Nanobody interface on a DUF2188 domain-containing protein from Caulobacterales

The binder covers a mixed surface on its target, a DUF2188 domain-containing protein from Caulobacterales (the sequence may be a single domain of it). One part is greasy, built from strand residues and a neighboring loop rich in small side chains. Beside it lies a loop carrying several acidic side chains, with serines between the two. The binder is a nanobody, a single antibody domain that reaches its target with three loops (CDR1, CDR2 and CDR3) and, here, with part of its framework as well. Structures and binding outcomes alike were computed, and nothing has been checked at the bench.

Target sequence: MALLISVAPTGDGWAVSSDVLENDLTFERGGRAEAAARSLAGRWAEKGANAEVRIFLKDGALAGRILHPAYGRPEVLAG

Starting binder sequence: DVQLQASGGGSVQAGGSLRLSCVASQNISLFDSIGWYRQVPGSQRERVALISRRRIKYAGSVEGRFTISRDNAKNSIYLQMNNLKPEDSAVYYCRAIGERFYWGQGTQVTVSS

Predicted structure:
Amino acid sequence: MALLISVAPTGDGWAVSSDVLENDLTFERGGRAEAAARSLAGRWAEKGANAEVRIFLKDGALAGRILHPAYGRPEVLAG
Amino acid sequence: DVQLQASGGGSVQAGGSLRLSCVASQNISLFDSIGWYRQVPGSQRERVALISRRRIKYAGSVEGRFTISRDNAKNSIYLQMNNLKPEDSAVYYCRAIGERFYWGQGTQVTVSS
């Protein structure tokens, strides 16, 4: 079962949410939130967990999915 | 699409209680997470309580006073807020994340000293 990491808007900013985080990571800009989410996913993948980053648009639509396979390199998913 | 409808806000004296409700237009078991956030003007929204597929999480400032629960038959989550303090005053929002993310409209909670 993959570790899910979500990047979503929060009114005035952006947040990274995941079961591995006790608190959301908050950012003013979506690019910073996305970078943090991909870094987190990469660290867990290096430890042998499959991880998936889901990036959402302001309207709630899924903008992208990035799979970080255990011990592998990230792969953008089609959908 | 999916709608989240939050209600139950109001004004109470410090030490009082309120119960917030959030009703979803779809089966809430389909979300990866659903929960409550709050925001005061000039600050970012902060997580108050969250139900994920694996666990329930609370902000430290509300633990022991607030309880999140869900009723799948009514597609609803609730936030029971006891022993309210003036610093709990905020607009409370429900949020769900699944194949899409959703924010409900806010409900104002005001706690007077």

Residues are numbered sequentially along each chain as shown, not by an antibody scheme. In the starting model, the binder's CDR3 lay over the greasy part: Ile97 against the target's Ser6 and Phe56, and Phe101 against Ala8, Pro9, Phe56, Lys58 and Gly60. The binder's CDR2 faced the acidic loop, where Ser52 hydrogen-bonded to the target's Asp19 and Arg55 formed a salt bridge with Glu22. Binder framework residues Tyr37 and Arg47 reached the target's Asp24, and Asp32 in CDR1 paired with the target's Arg54. Each round below changed one or two binder residues in the best design so far, called the parent sequence.

The first round combined two CDR3 substitutions, Ile97Gln and Arg100Phe, and the double variant was expected to be a weaker binder than the parent sequence. Ile97 had rested on the target's Ser6 and Phe56, while Arg100 had hydrogen-bonded to the backbone of Asp59 and lain against Gly60 and Ala61. The model placed the variant too uncertainly for new contacts to be read. Polar glutamine probably suited the greasy contact with Phe56 less well, but the two changes cannot be separated. Neither was kept.

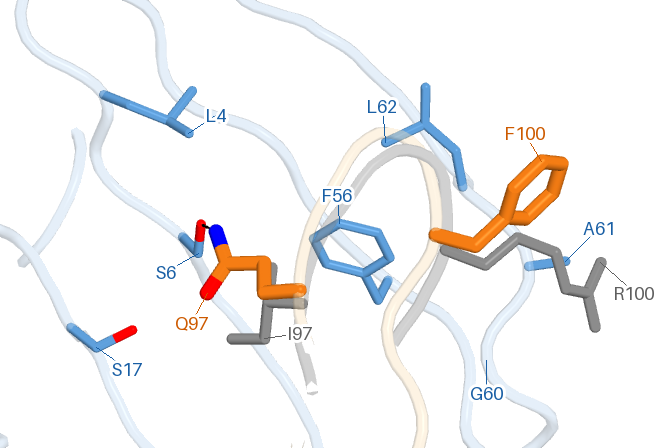
Ile97Gln and Arg100Phe, shown with target residues including Ser6, Phe56, Gly60 and Ala61; old side chains are gray, new ones orange and the target's blue. In every panel, a dashed line is a polar contact in that particular model; only those that persist from model to model count as bonds in the text.

Next came Arg95Tyr, also in CDR3, and this variant too was expected to be a weaker binder. Arg95 had hydrogen-bonded to the target's Ser17. The position of the new tyrosine was not predicted reliably, so its contacts remain unknown. Tyrosine can also form hydrogen bonds, so loss of polarity is not the whole story; perhaps its rigid ring could not stand in for the long, flexible arginine. The parent sequence kept Arg95.

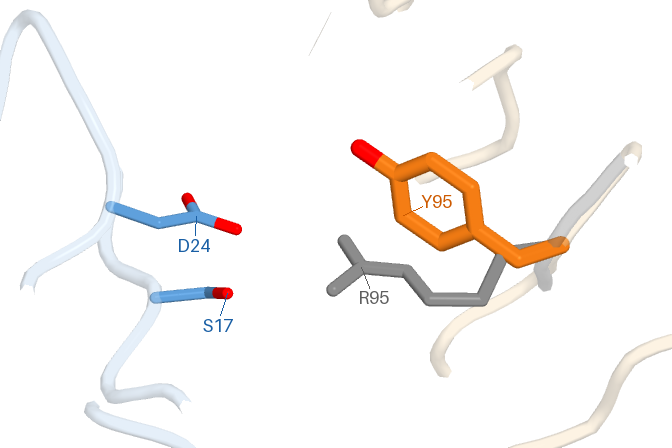
Arg95Tyr, with the variant laid onto the earlier design's pose, near target residues Ser17 and Asp24.

In CDR2, the substitution Arg54Leu gave a variant expected to bind about as well as the parent sequence. Arg54 had lain against the target's Asp19, and Leu54 did the same. Elsewhere, binder residue Gln44 lost its hydrogen bond to Thr26, and Lys57 lost one to the backbone of Asp19. The retained contact at position 54 may explain why swapping a charged side chain for a greasy one mattered so little. With no predicted gain, Arg54 stayed.

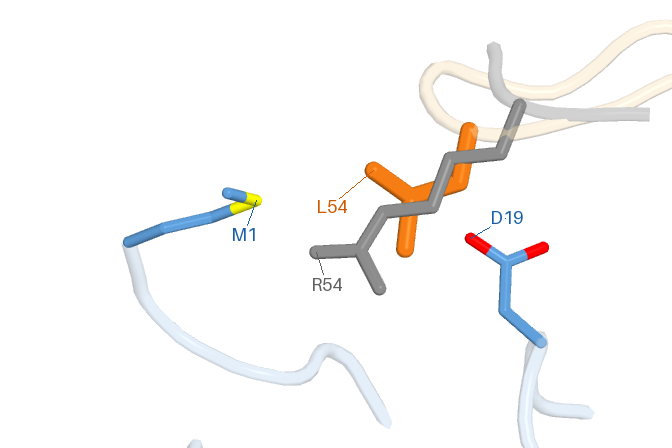
Arg54Leu beside target residues Met1 and Asp19.

The round with Ser52Lys, again in CDR2, yielded a variant predicted to be a weaker binder. Ser52 had hydrogen-bonded to the target's Asp19. A positive lysine might look like a good partner for that acid, yet the model could not settle on a trustworthy placement for it. One plausible reason is size, since lysine is far longer than serine. Ser52 remained in the parent sequence.

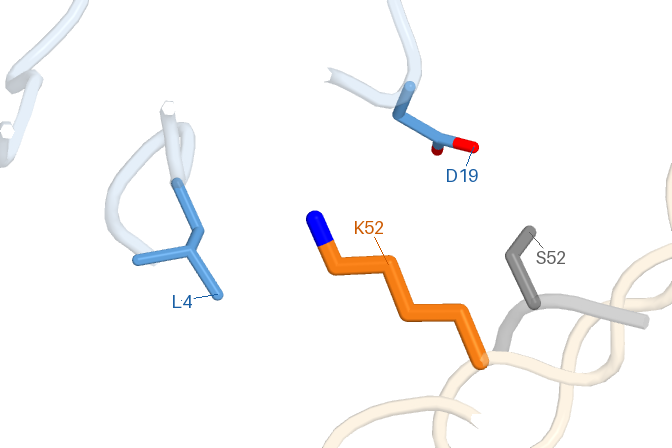
Ser52Lys near target residues Leu4 and Asp19.

Ile97Met, in CDR3, was tested on its own, and the variant was expected to be a stronger binder. Both side chains rested on the target's Ser6 and Phe56, so the direct contacts were alike. Around them, Arg55 gained a hydrogen bond to the backbone of Asp19, while Arg95 lost its bond to Ser17 and Gln44 its bond to Thr26. Methionine's greater flexibility may have helped it settle against Phe56, though the contact list does not prove it. Met97 was carried forward in a new parent sequence.

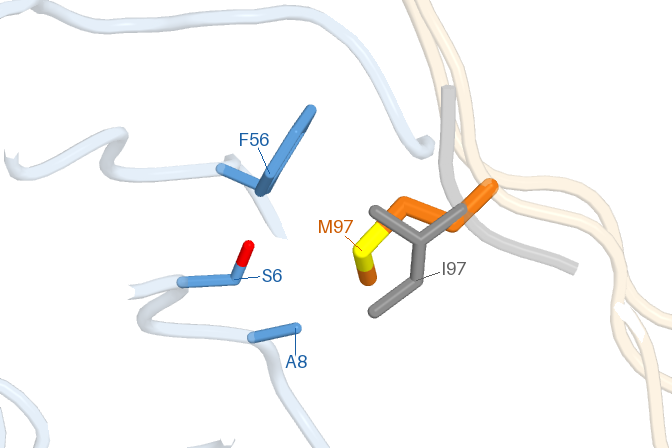
Ile97Met with target residues Ser6, Ala8 and Phe56.

Phe101Glu, near the end of CDR3, produced a variant expected to be a far weaker binder. Phe101 had been pressed against the target's Ala8, Pro9, Phe56 and Gly60, with a backbone-to-backbone hydrogen bond to Gly60 as well. For Glu101 no dependable placement emerged. A negative charge among mostly nonpolar neighbors is a likely cause. The parent sequence kept Phe101.

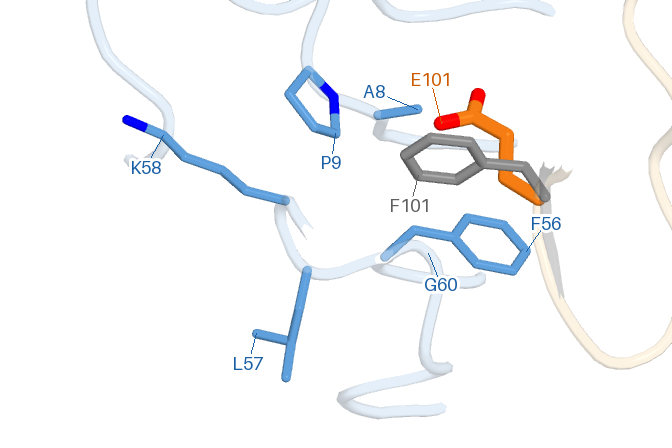
Phe101Glu amid target residues including Ala8, Pro9, Phe56 and Gly60.

Two CDR3 substitutions, Met97Thr and Phe101Val, were then made together, and the pair was predicted to bind about as well as the parent sequence. Thr97 still touched the target's Phe56 but no longer Ser6. Val101 kept Phe56, Gly60 and the backbone hydrogen bond to Gly60, while giving up Ala8 and Pro9. Both new side chains are smaller, and the contacts that survived may have been enough to hold the loop. Since they were changed together, one could have offset the other. The parent sequence was unchanged.

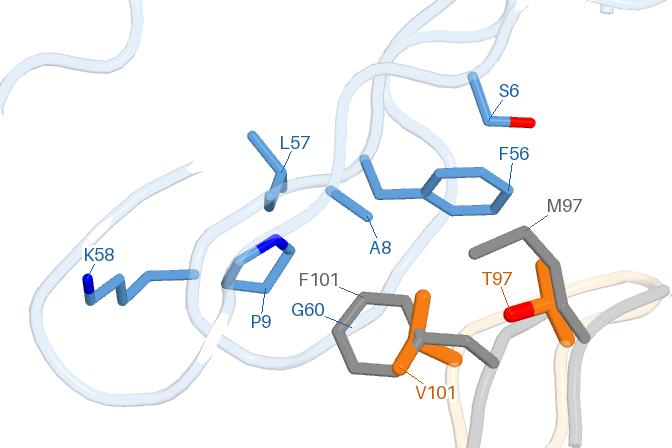
Met97Thr and Phe101Val with target residues including Ser6, Ala8, Phe56 and Gly60.

Phe101Asp returned to the same CDR3 position, and its variant was expected to be a much weaker binder. The aromatic ring had covered the target's Ala8, Pro9, Phe56 and Gly60, and once more the model gave no reliable view of what replaced it. Aspartate is shorter than glutamate but equally charged, so the charge seems a likelier problem than the length. Phe101 was retained.

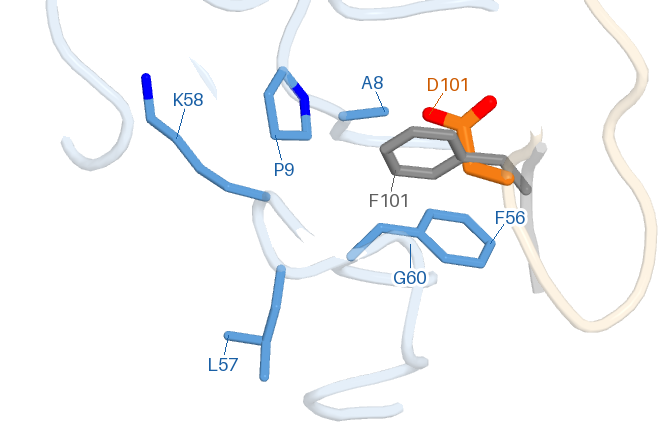
Phe101Asp beside target residues including Ala8, Pro9, Phe56 and Gly60.

In CDR2, Arg55Lys gave a variant expected to be a weaker binder, even though the positive charge was preserved. Arg55 had formed a salt bridge with the target's Glu22, hydrogen-bonded to the backbone of Asp19 and lain against Asp19. Lys55 kept only the last of these, and nearby Lys57 lost its contact with Glu22. Arginine's broader head, with more groups able to hydrogen-bond, may serve two partners more easily. Arg55 stayed in place.

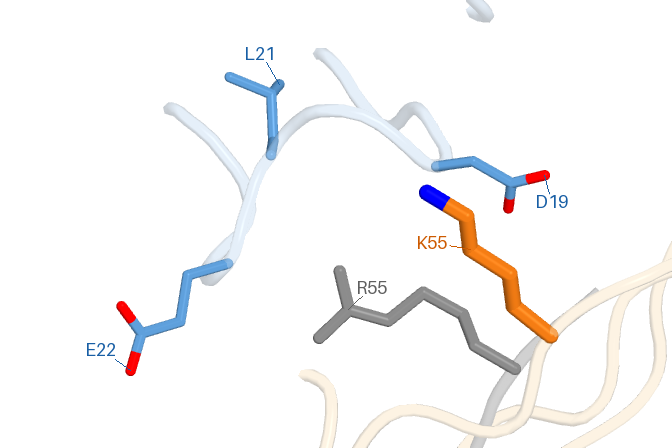
Arg55Lys facing target residues Asp19, Leu21 and Glu22.

Arg55Gly removed that side chain altogether, and the result was again predicted to be a weaker binder. Nothing at position 55 held steadily to the target any more. Lys57 also lost hydrogen bonds to the backbone of Ser18 and Leu21, although Arg47 picked up one to the backbone of Leu21 and Tyr37 moved against Asp24. Those gains apparently did not make up for a missing charged side chain beside an acidic loop. The parent sequence still carried Arg55.

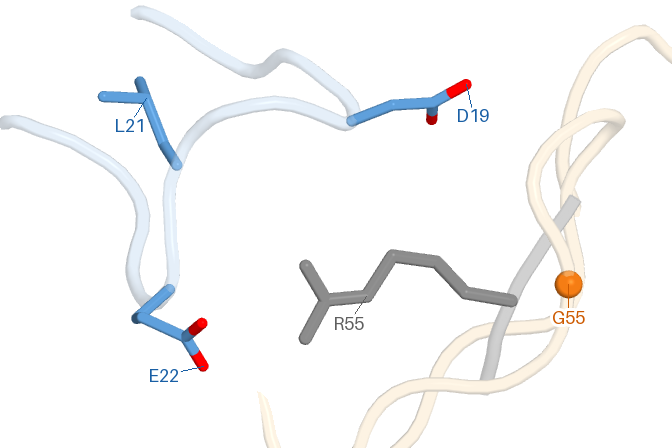
Arg55Gly facing target residues Asp19, Leu21 and Glu22.

Ser52Pro, in CDR2, led to a variant expected to be a far weaker binder than the parent sequence. Ser52 had hydrogen-bonded to the target's Asp19, whereas the proline could not be placed with any confidence. Proline's side chain has no group that can form such a bond, which probably contributed. The serine was kept.

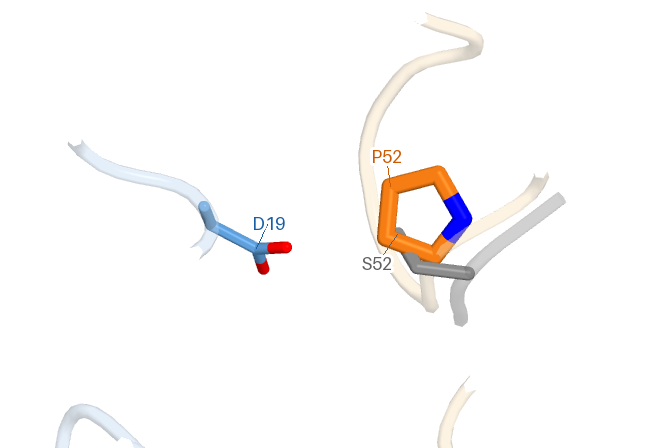
Ser52Pro near target residue Asp19.

A paired round in CDR3 joined Arg100Asn with Phe101Leu, and the double variant was predicted to be a stronger binder. Asn100 lost the old hydrogen bond to the backbone of Asp59 but made one to the backbone of Leu62 and stayed against Ala61. Leu101 remained greasy and still covered the target's Ala8, Phe56 and Gly60, with its backbone bond to Gly60 intact. Met97 also gained contact with Leu4. Smaller side chains may have let the loop sit more comfortably, but the benefit cannot be assigned to either one. Asn100 and Leu101 both entered the parent sequence, alongside Met97.

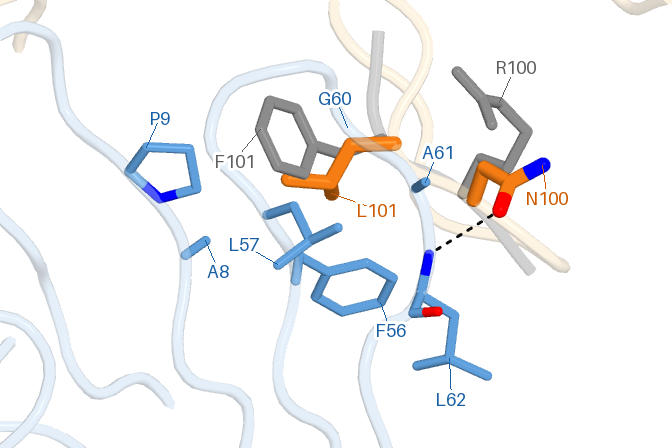
Arg100Asn and Phe101Leu with target residues including Ala8, Phe56, Ala61 and Leu62.

Arg53Phe, in CDR2, gave a variant expected to be a far weaker binder. Arg53 had made only marginal contact with the target's Met1, and Phe53 rested on it more fully. On contacts alone this looks like an improvement, so they do not explain the result. The parent sequence held on to Arg53.

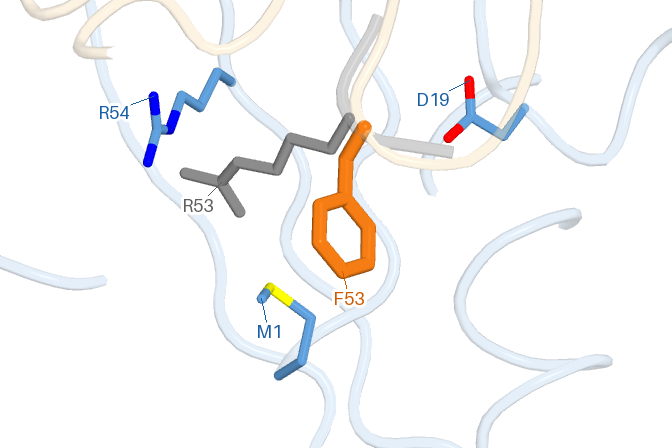
Arg53Phe near target residues Met1, Asp19 and Arg54.

Asn100Gly, in CDR3, was made alone, and the variant was predicted to be a much stronger binder. Gly100 gave up the contact with Ala61 and the hydrogen bond to the backbone of Leu62, leaving only a light touch on Phe56 and Gly60. Meanwhile framework residue Tyr37 gained hydrogen bonds to the target's Ser17 and Asp24, though Arg55 lost its salt bridge with Glu22. Glycine's small size and flexibility may have let the binder settle differently. Gly100 joined Met97 and Leu101 in the parent sequence.

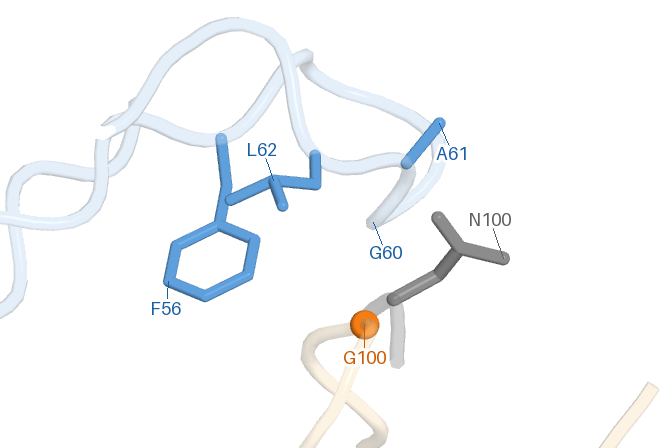
Asn100Gly beside target residues Phe56, Gly60, Ala61 and Leu62.

Ser52Thr was a small change in CDR2, yet its variant was expected to be a far weaker binder. Thr52 kept the hydrogen bond to the target's Asp19 but not the closer packing against it. Tyr37 also lost its contacts with Ser17 and Asp24, while Gln44 gained some with Thr10. The extra bulk of threonine may have been poorly tolerated here. Ser52 was retained.

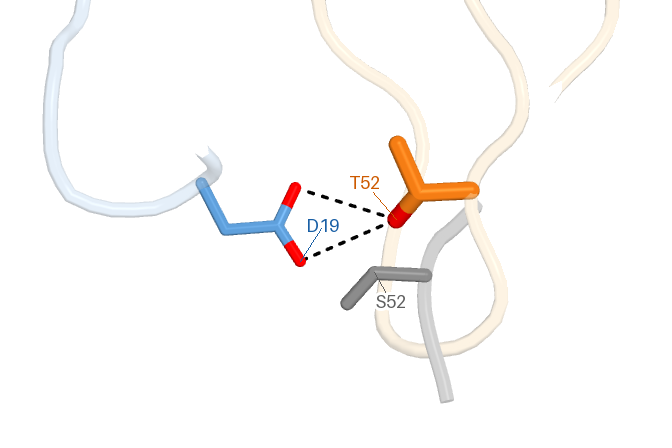
Ser52Thr near target residue Asp19.

Arg95Met, in CDR3, was likewise predicted to make a far weaker binder. In this parent sequence Arg95 hydrogen-bonded to the target's Ser6; Met95 held no lasting contact. The whole binder shifted, and Tyr37 let go of Ser17 and Asp24, although Arg55 regained its salt bridge with Glu22. Methionine cannot replace arginine's charge or its hydrogen bonds, a likely part of the loss. Arg95 stayed.

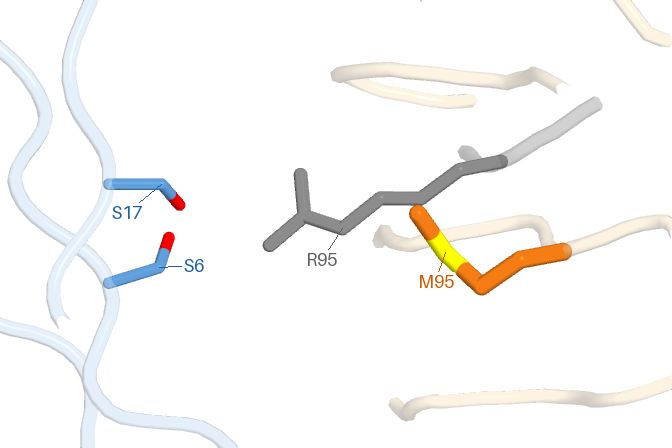
Arg95Met near target residues Ser6 and Ser17.

The adjacent CDR3 substitutions Gly98Phe and Glu99Ile were made together, and the variant was expected to be a far weaker binder. Gly98 had formed a hydrogen bond from its backbone to the target's Arg54, which Phe98 merely brushed. Residue 99 made only light contact before and after. The binder again shifted and Tyr37 lost its partners. A large ring in place of glycine may have disturbed the loop, but either change could be responsible. Both were dropped.

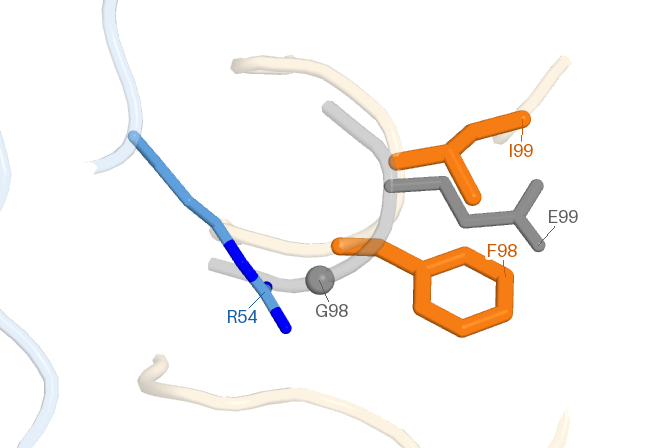
Gly98Phe and Glu99Ile near target residue Arg54.

The best design overall was therefore the one from the Asn100Gly round, which differs from the starting binder by Ile97Met, Arg100Gly and Phe101Leu. It was expected to be a far stronger binder than the starting design, and its interface was predicted with confidence.

Best binder sequence: DVQLQASGGGSVQAGGSLRLSCVASQNISLFDSIGWYRQVPGSQRERVALISRRRIKYAGSVEGRFTISRDNAKNSIYLQMNNLKPEDSAVYYCRAMGEGLYWGQGTQVTVSS

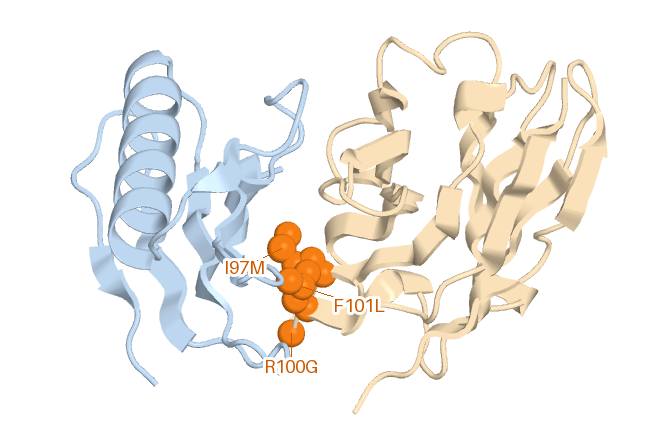
The whole complex, with the target pale blue, the binder pale orange and the side chains that differ from the start as orange spheres.

Taken together, the predictions favor a binder that meets the target's greasy patch with uncharged, nonpolar side chains and its acidic loop with positive ones. At binder position 101, facing Phe56 and Gly60, leucine served well in the best design, and both acidic replacements were strongly disfavored. At 97, against Leu4, Ser6 and Phe56, methionine was preferred to isoleucine; threonine and glutamine were tried only alongside other changes, so their own effects are unclear. Position 100 favored glycine over asparagine, even at the cost of direct contacts. Position 95 favored arginine, which can hydrogen-bond to the target's serines, over tyrosine or methionine.

On the CDR2 side, position 52 favored a small serine beside Asp19, with lysine, proline and threonine all predicted to be worse. Arginine was preferred at 55, although its salt bridge with Glu22 was absent from the best model, where Lys57 paired with Glu22 instead. Position 54 tolerated leucine in the starting design, while phenylalanine at 53 is best avoided for reasons the contacts do not reveal. Changing Gly98 and Glu99 together also looks unwise, though which one matters is unknown. Asp32, Tyr37, Arg47 and Lys57 make polar contacts in the best model, but none was varied, so keeping them is a cautious choice rather than a tested lesson.